# Reshaping a nanobody against a Pseudoalteromonas LprI-domain protein

The surface this nanobody covers is built from helices, with charged and polar side chains surrounding a few hydrophobic ones. It belongs to a lysozyme inhibitor LprI N-terminal domain-containing protein from Pseudoalteromonas, and the sequence may represent just one domain. All structures and outcomes here are model predictions, not experimental results.

Target: MKRTNLMALSLLLAPSVHALDNLRDCSALESDHPEKAKKYIQCLDQNIELLKSSEQTWFQKLKLDIEKIQEDTGNTQLLPIIKRAASNQVNYMEDTCRWRYLHKMPNPTKAAIAYKTCEINLRKQNLETLKMPY

Starting nanobody (VHH): EVQLVESGGGLVQAGGSLRLSCAASGSIFYFYLMRWYRQAPGKQRELVASIYRSGSADYVDSVKGRFTISRDNAENTLYLQMNSLKPEDTAVYYCWDRDGEFSTKTYWGQGTQVTVSS

The predicted pose of the binder on its target:
Amino acid sequence: MKRTNLMALSLLLAPSVHALDNLRDCSALESDHPEKAKKYIQCLDQNIELLKSSEQTWFQKLKLDIEKIQEDTGNTQLLPIIKRAASNQVNYMEDTCRWRYLHKMPNPTKAAIAYKTCEINLRKQNLETLKMPY
Amino acid sequence: EVQLVESGGGLVQAGGSLRLSCAASGSIFYFYLMRWYRQAPGKQRELVASIYRSGSADYVDSVKGRFTISRDNAENTLYLQMNSLKPEDTAVYYCWDRDGEFSTKTYWGQGTQVTVSS
């Protein structure tokens, strides 16, 4: 078991498994120019939607696993706590990104970019938390 | 994919109460702004009440004091408690959501019928 886990762990840590998000590299589009900023924001929005989809998939997987664990053990407090943690993560993300938005006002393009880059970073962190072994 | 599903509508006598629910199926994302709208036969759809994720709520004048909007963020569910119902409250009630403070992405439910008889 331990021998196979080490070799399997090596394979499981392959970059291709962690890169399944298929996020676009938006860095070449970053610009103050209105036309290039429009494409940059579109690229950021595409990444946000991919991250939201991944978060949904991994949370659903967690929910199903925890429902089974609760059924098997009788420990019914797990899922309510996990749902509350998810709600708190959303509140944390939006408050954290809101001040970055306001910091760039009154420039609405820079403010939108600040919010969306913040959102991308925090959704990536949340996705990694959802993927943690348990 | 997010789908909003309303329930709790029905037929009720004037002065009665109903509690509407709206659940987001297939999603765990908490919506930033949620609203109830209603549409009476032959009329335009109109806003009834709004609630932010924070719990801050607003109402149109015609329902203030009679209706209470609330939400359960952990269960991703929106509610409308309707008391002291009047025949003019008869409408199809729709759940609506915007999923982020600066998002343009919005979702509509299919509606639930509320009929208030005199």
């Amino acid at each position: 078991m331990k021998r196979t886990n080490l070799m399997a762990l090596s394979l499981l840590l392959a970059p291709s498994v962690h890169a399944l998000d298929n996020l676009r590299d938006c860095s070449a589009l970053e610009s103050d120019h209105p036309e290039k900023a429009k494409k940059y924001i579109q690229c950021l929005d595409q990444n946000i939607e991919l991250l939201k989809s991944s978060e949904q998939t991994w949370f659903q997987k967690l929910k199903l696993d925890i429902e089974k664990i609760q059924e098997d053990t009788g420990n019914t407090q797990l899922l309510p706590i996990i749902k509350r943690a998810a709600s708190n993560q959303v509140n944390y993300m939006e408050d954290t990104c809101r001040w970055r938005y306001l910091h760039k006002m009154p420039n609405p393009t820079k403010a939108a970019i600040a919010y969306k880059t913040c959102e991308i970073n925090l959704r990536k962190q949340n996705l990694e938390t959802l993927k943690m072994p348990y | 994919e997010v789908q909003l599903v309303e329930s709790g509508g029905g037929l009720v006598q004037a002065g009665g109460s109903l509690r509407l629910s709206c659940a987001a199926s297939g999603s765990i994302f908490y919506f930033y702004l949620m609203r109830w709208y209603r549409q009476a036969p032959g009329k335009q759809r109109e806003l009834v009440a709004s609630i932010y994720r924070s719990g801050s709520a607003d109402y149109v004048d015609s329902v203030k004091g009679r209706f209470t909007i609330s939400r359960d963020n952990a269960e991703n569910t929106l509610y409308l408690q309707m008391n002291s119902l009047k025949p003019e409250d008869t409408a199809v009630y729709y759940c609506w959501d915007r999923d982020g403070e600066f998002s343009t992405k919005t979702y509509w439910g299919q509606g639930t019928q509320v009929t208030v008889s005199s």

Residues are numbered sequentially along each chain, not by an antibody scheme. Mutations are always in the binder, and each mutant is built from and compared with the incumbent, the best design so far.

## 1. I28V/G100Y

In CDR1, Ile28 packs against target Phe59 and hydrogen-bonds through its backbone to Gln56. In CDR3, Gly100 grazes target Glu94. Does I28V/G100Y make the binder less effective in the model?

Yes, less effective, and the starting design stays. No reliable pose emerges. Valine may reach Phe59 less well, or tyrosine may crowd a loop that needs glycine's flexibility.

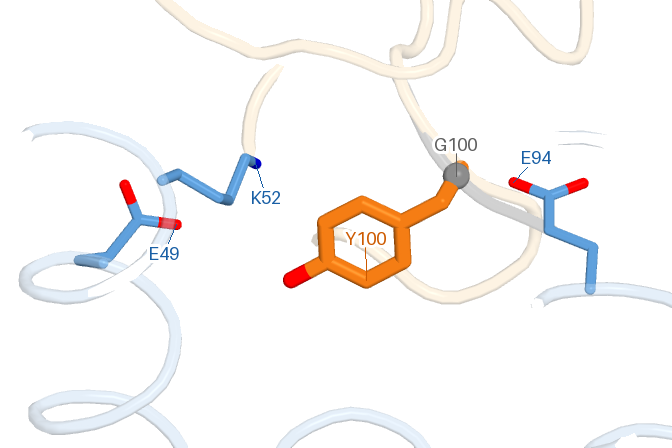
G100Y laid onto the earlier pose near target Glu49, Lys52 and Glu94, with the old side chain gray, the new one orange and target residues blue. Each close-up shows one of several predicted models, with close polar atoms joined by dashes; the text follows the consensus of the predictions, so the two can differ.

## 2. Y30K/Y32N

Both tyrosines are in CDR1. Tyr30 rests on target Ala86, Ser87 and Val90, while Tyr32 just brushes Glu94 and Arg98. Does Y30K/Y32N improve predicted binding?

No, it binds worse in the model and is dropped. Its placement is uncertain, but trading a ring for a charge beside the target's alanine and valine plausibly costs hydrophobic packing.

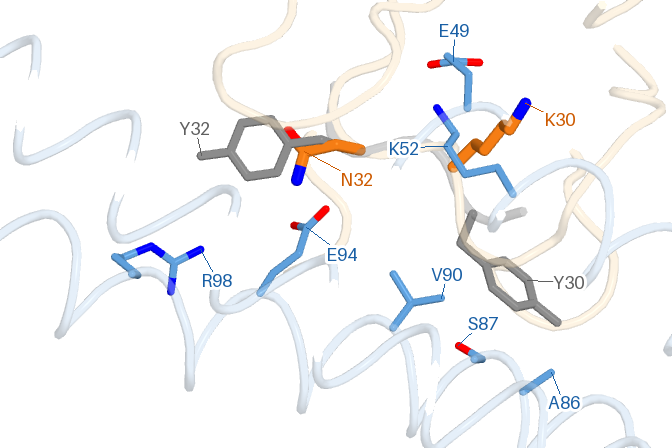
Y30K/Y32N laid onto the earlier pose near target Ala86, Ser87, Val90 and Glu94.

## 3. A57T/D99P

Ala57 in CDR2 has no consistent target contact. Asp99 in CDR3 forms a salt bridge with target Lys52. In which direction does A57T/D99P push predicted binding?

Downward, so the incumbent stands. The model settles on no pose. Proline is the likelier culprit, since it removes the charge and constrains the backbone.

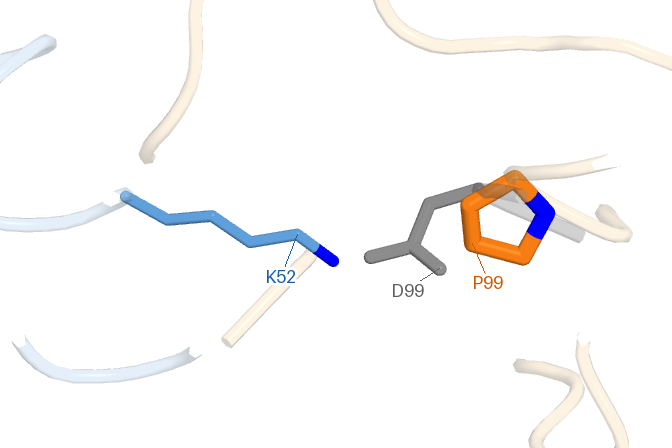
D99P beside target Lys52.

## 4. S27Y/Y32H

These CDR1 residues sit at the margins: Ser27 skims target Gln56, and Tyr32 skims Glu94 and Arg98. Is S27Y/Y32H predicted to be a weaker or stronger partner?

Stronger, it appears, and it becomes the incumbent. His32 packs against target Glu94 and hydrogen-bonds to it, while Tyr27 only grazes Gln56. Binder Ile28 also takes over from Phe29 in packing on target Glu55. Histidine's compact, polar ring seems well suited to the carboxylate, though the two mutations cannot be credited separately.

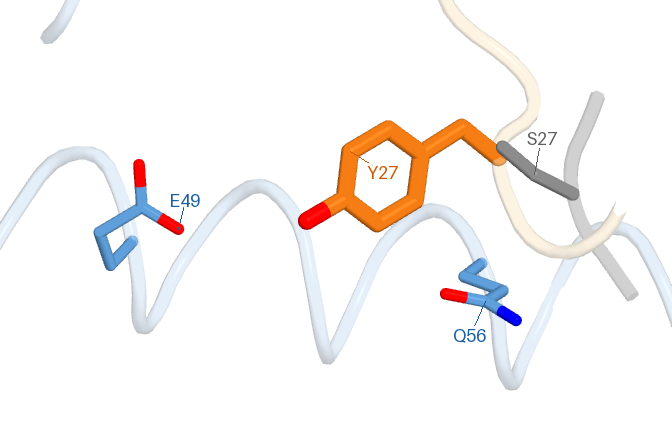
S27Y with target Glu49 and Gln56.

## 5. F29M/R53N

Phe29 in CDR1 leans on target Lys52. Arg53 in CDR2 now lies against target Val90 and hydrogen-bonds to Asn91. Is F29M/R53N expected to make the binder less effective?

Yes, less effective, and it is set aside. No dependable pose is found. Asparagine may be too short to do both of arginine's jobs, although methionine could share the blame.

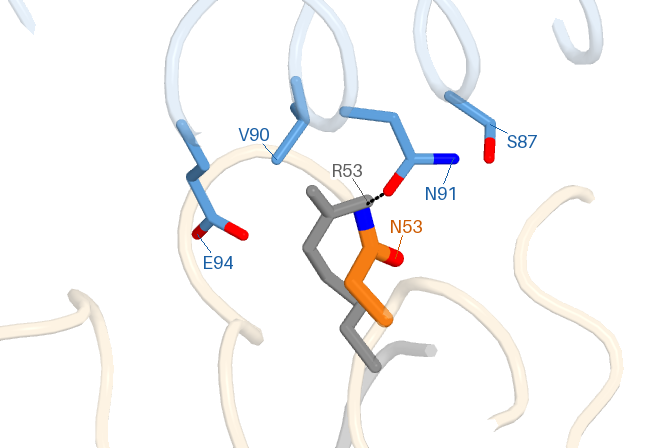
R53N near target Ser87, Val90, Asn91 and Glu94.

## 6. G26H/F29S

In CDR1, Gly26 now only brushes target Gln56, and Phe29 still packs on Lys52. Does G26H/F29S make the modelled binding better?

Yes, predicted binding goes up, and both mutations carry forward. His26 packs on target Gln56, while Ser29 lightly touches Val90. Their neighbors gain too: Tyr27 hydrogen-bonds to target Gln60, and Tyr30 to target Glu55 and the Lys52 backbone. Removing the bulky phenylalanine may let the loop reseat itself, with histidine adding contact at the edge.

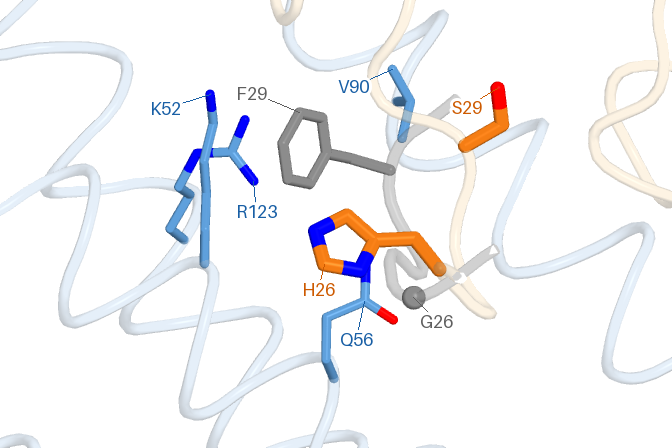
G26H/F29S among target Lys52, Gln56, Val90 and Arg123.

## 7. Y27R/F102W

Tyr27 now packs on target Phe59, Gln60 and Lys63, and hydrogen-bonds to Gln60 and, through its backbone, Gln56. Phe102 in CDR3 rests on target Tyr101 and Tyr115. Which way does Y27R/F102W push predicted binding?

Sharply downward, and the incumbent stays. The model cannot place this mutant reliably. Arginine gives up a ring and brings positive charge toward target Lys63, while tryptophan may be too bulky for its site.

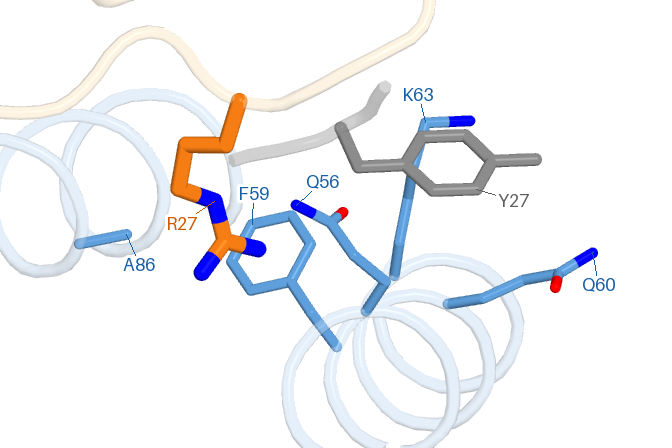
Y27R laid onto the earlier pose near target Gln56, Phe59, Gln60 and Lys63.

## 8. E101K/K105N

In CDR3, Glu101 forms a salt bridge with target Arg98 and both packs on and hydrogen-bonds to Tyr115, though it lies near the like-charged Glu94. Lys105 packs on target Glu49 and pairs with its charge. Is E101K/K105N a weaker or stronger partner in the model?

Much weaker, it appears, so it is discarded. There is no trustworthy pose. Both salt bridges lose their binder partner, and a lysine facing target Arg98 probably outweighs any relief near Glu94.

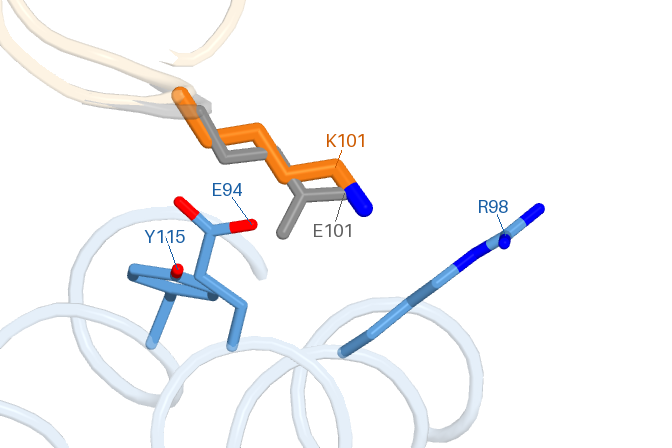
E101K near target Glu94, Arg98 and Tyr115.

## 9. Y30F/F102K

Tyr30 packs among target Lys52, Glu55, Gln56, Val90 and Arg123, with hydrogen bonds to Glu55 and the Lys52 backbone. Phe102 lies on target Tyr101 and Tyr115. Does Y30F/F102K render the binder less effective in the model?

No, more effective, and this is the new incumbent. Phe30 keeps the packing without the hydrogen bonds. Lys102 stays on both target tyrosines and adds a bond from its backbone to target Lys116. Binder Glu101 gains packing on target Glu94, while Lys105 loses its salt bridge to target Glu49.

The ring at 30 seems to matter more than its hydroxyl, and lysine's long chain and charge can both suit aromatic neighbors. Either mutation could supply the gain.

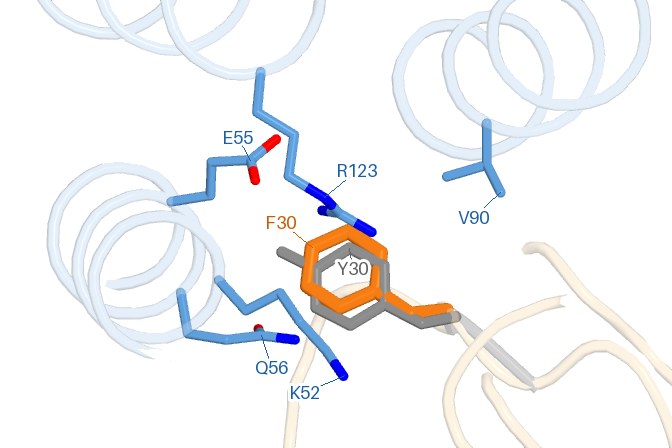
Y30F among target Lys52, Glu55, Gln56, Val90 and Arg123.

## 10. Y27S/H32Y

Tyr27 covers target Phe59, Gln60 and Lys63, and His32 hydrogen-bonds to target Glu94. Y27S/H32Y restores both starting residues. Does predicted binding improve?

No, it is far worse, with no settled pose, and the reversal is rejected. The starting design accommodates both residues, so the remodelled loop may have come to depend on Tyr27, His32 or both.

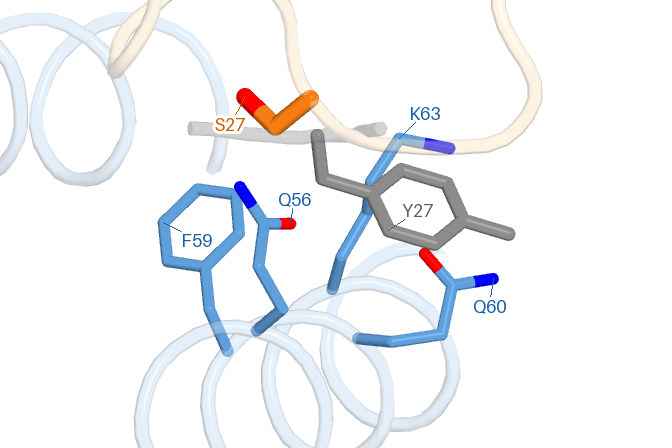
Y27S near target Gln56, Phe59, Gln60 and Lys63.

## 11. Y27N/S103A

Tyr27 has the same contacts around target Gln60, whereas Ser103 in CDR3 only grazes target Glu49 and Lys52. In which direction does Y27N/S103A move computed binding?

Steeply downward, leaving the incumbent in place. The pose is unresolved. Because Ser103 touches so little, suspicion falls on position 27, where asparagine can hydrogen-bond but lacks tyrosine's reach and broad face.

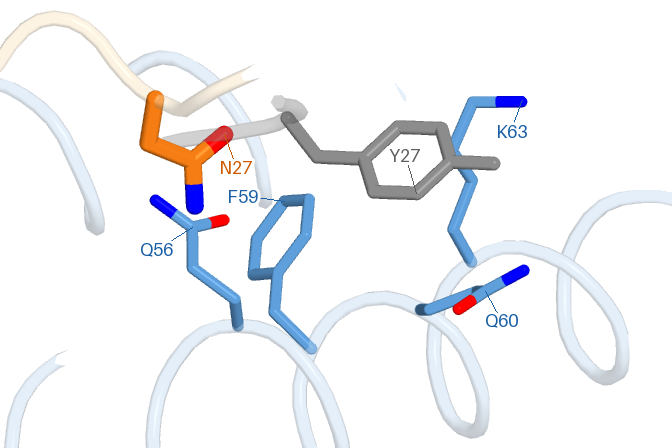
Y27N laid onto the earlier pose near target Gln56, Phe59, Gln60 and Lys63.

## 12. Y27K/R53L

Tyr27 lies against target Phe59, Gln60 and Lys63. Arg53 packs on target Val90 and hydrogen-bonds to Asn91 and to the side chain and backbone of Ser87. Is Y27K/R53L expected to be a weaker or stronger partner?

Far weaker, it appears, and it is dropped. No convincing pose results. Leucine might suit Val90 but has no side-chain hydrogen bonds to offer, and lysine at 27 may be repelled by target Lys63.

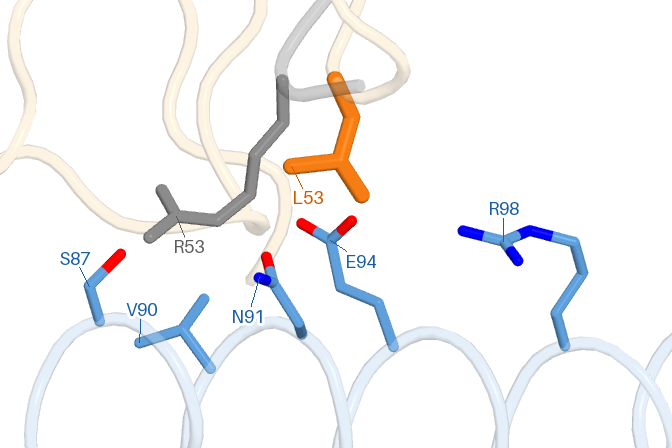
R53L laid onto the earlier pose near target Ser87, Val90 and Asn91.

## 13. Y27L/R53K

Again Tyr27 sits on the target's Phe59 patch, and Arg53 spans target Ser87, Val90 and Asn91. Does Y27L/R53K make the binder less effective in the model?

Yes, much less effective, and the incumbent holds. The placement is again unreliable. Leucine keeps hydrophobicity and lysine keeps charge, which suggests that tyrosine's polar-tipped ring, arginine's multiple hydrogen-bond donors, or both provide something more specific.

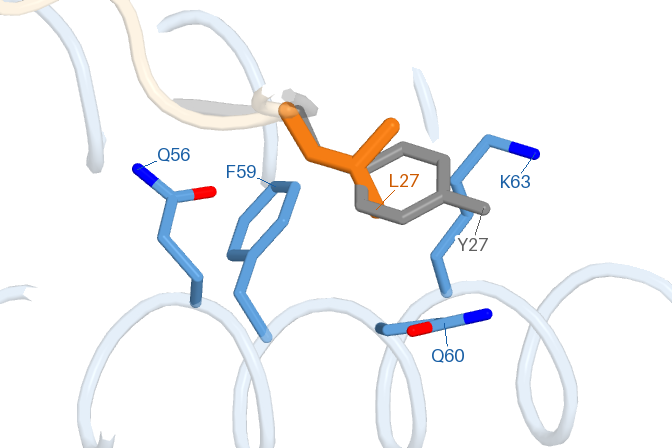
Y27L near target Gln56, Phe59, Gln60 and Lys63.

## 14. F30Q/H32R

Phe30 nestles among target Lys52, Glu55, Gln56, Val90 and Arg123, while His32 engages target Glu94. Does F30Q/H32R raise predicted binding?

No, it falls a long way, and neither mutation is kept. The model finds no firm pose. Glutamine probably fills the ring's space poorly, and arginine, despite complementing Glu94 in charge, may be too long.

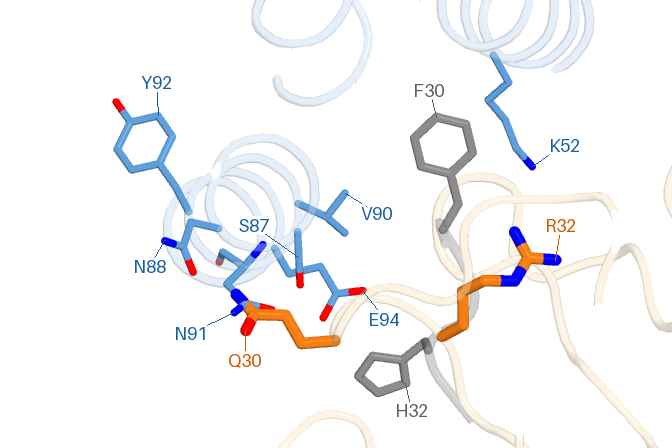
F30Q/H32R laid onto the earlier pose near target Lys52, Val90, Asn91 and Glu94.

## 15. Y27S/F30Y

Tyr27 packs around target Phe59, and Phe30 around target Glu55 and Val90. Which way does Y27S/F30Y push modelled binding?

Far downward, without a clear pose, so the incumbent remains. Tyr30 fits well in an earlier incumbent, which points to the loss of Tyr27 as the likelier cause.

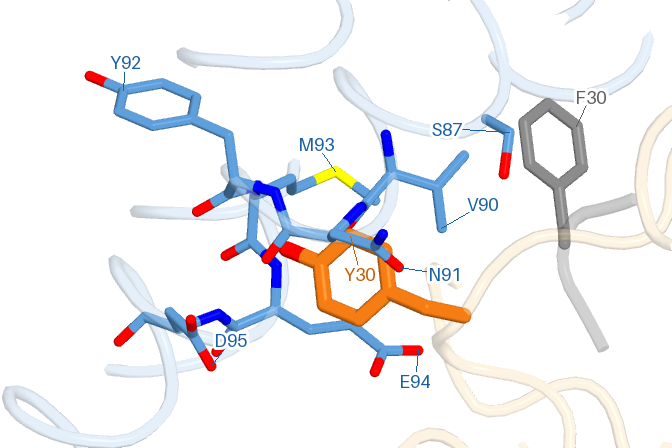
F30Y laid onto the earlier pose near target Ser87, Val90, Asn91 and Glu94.

## 16. I28L/H32F

Ile28 packs on target Glu55, Gln56, Phe59 and Ala86, and its backbone bonds to Gln56. His32 packs on and hydrogen-bonds to target Glu94. Is I28L/H32F a weaker or stronger predicted partner?

Much weaker, it appears, and it is not carried forward. Leu28 keeps the backbone bond and its packing on target Glu55 and Phe59, but no longer packs on Gln56 or Ala86. Phe32 only grazes target Glu94, and binder Glu101 stops packing there too. Isoleucine's branching and histidine's polar nitrogens may both matter.

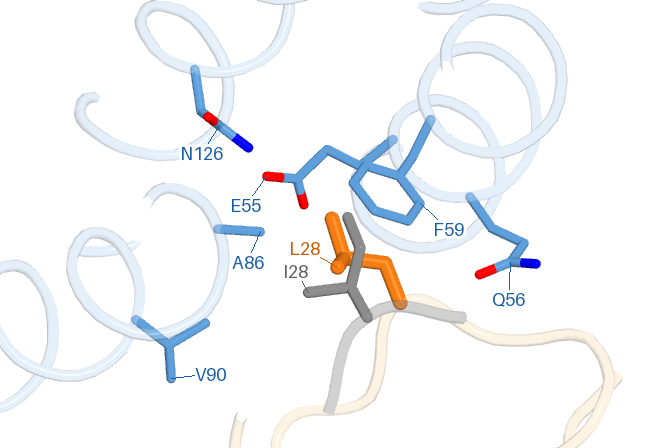
I28L near target Glu55, Gln56, Phe59 and Ala86.

## 17. S29N/K105D

Ser29 lightly touches target Val90, and Lys105 packs on target Glu49. Is S29N/K105D predicted to render the binder less effective?

Yes, far less effective, and the incumbent stays. No pose is reliable. Aspartate would add negative charge near target Glu49, which already lies close to binder Asp99. Ser29's sparse contacts say little about asparagine's part.

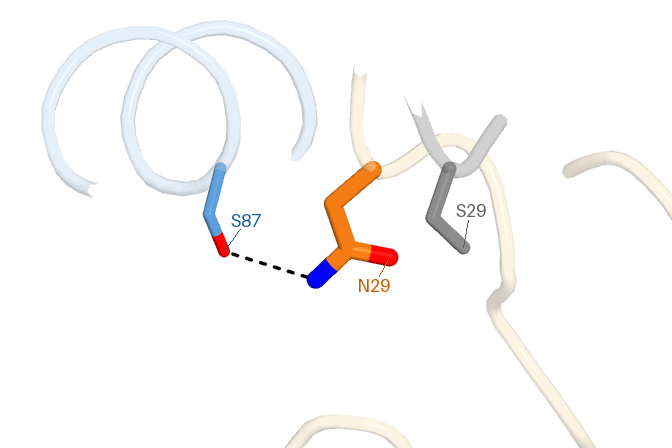
S29N near target Ser87.

## The best design

Mutant 9 is the best overall, carrying G26H/S27Y/F29S/Y30F/Y32H/F102K. It is predicted to bind far better than the starting nanobody, and its interface is modelled with confidence.

Final sequence: EVQLVESGGGLVQAGGSLRLSCAASHYISFFHLMRWYRQAPGKQRELVASIYRSGSADYVDSVKGRFTISRDNAENTLYLQMNSLKPEDTAVYYCWDRDGEKSTKTYWGQGTQVTVSS

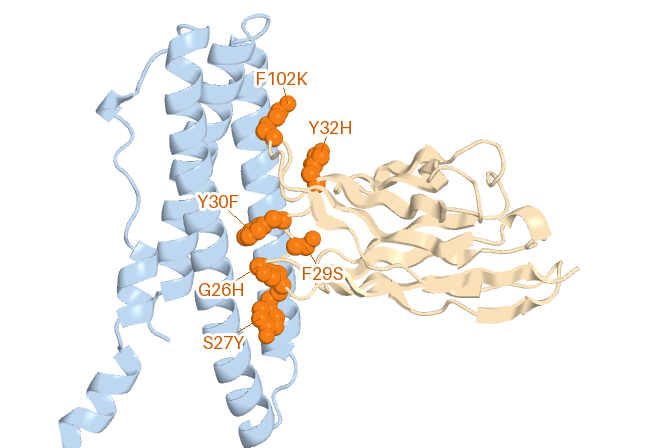
The final complex, with the target pale blue, the binder pale orange and side chains that differ from the start as orange spheres.

## What this target wants from a binder

Because the mutations come in pairs, preferences at single positions remain inferences. The predictions favor a CDR1 that packs closely along the target helix from Lys52 to Lys63. That means histidine at 26 against Gln56, tyrosine at 27 across Phe59, Gln60 and Lys63, isoleucine at 28 reaching Ala86, and an aromatic ring at 30 between Glu55 and Val90. Serine suits 29, and histidine at 32 supplies a hydrogen bond to target Glu94.

In CDR2, they favor arginine at 53 for target Ser87, Val90 and Asn91. In CDR3, they favor acids at 99 and 101 opposite target Lys52 and Arg98, lysine at 102 against the target's Tyr101 and Tyr115, and lysine at 105 beside target Glu49. Framework Glu75 adds a salt bridge to target Lys83, though it is never varied.

The predictions argue against removing the rings at 27 or 30, replacing His32 or Arg53, putting proline at 99, or reversing the charges at 101 or 105. Even swaps that look conservative deserve caution here, since shape and hydrogen bonding seem to count alongside charge and hydrophobicity.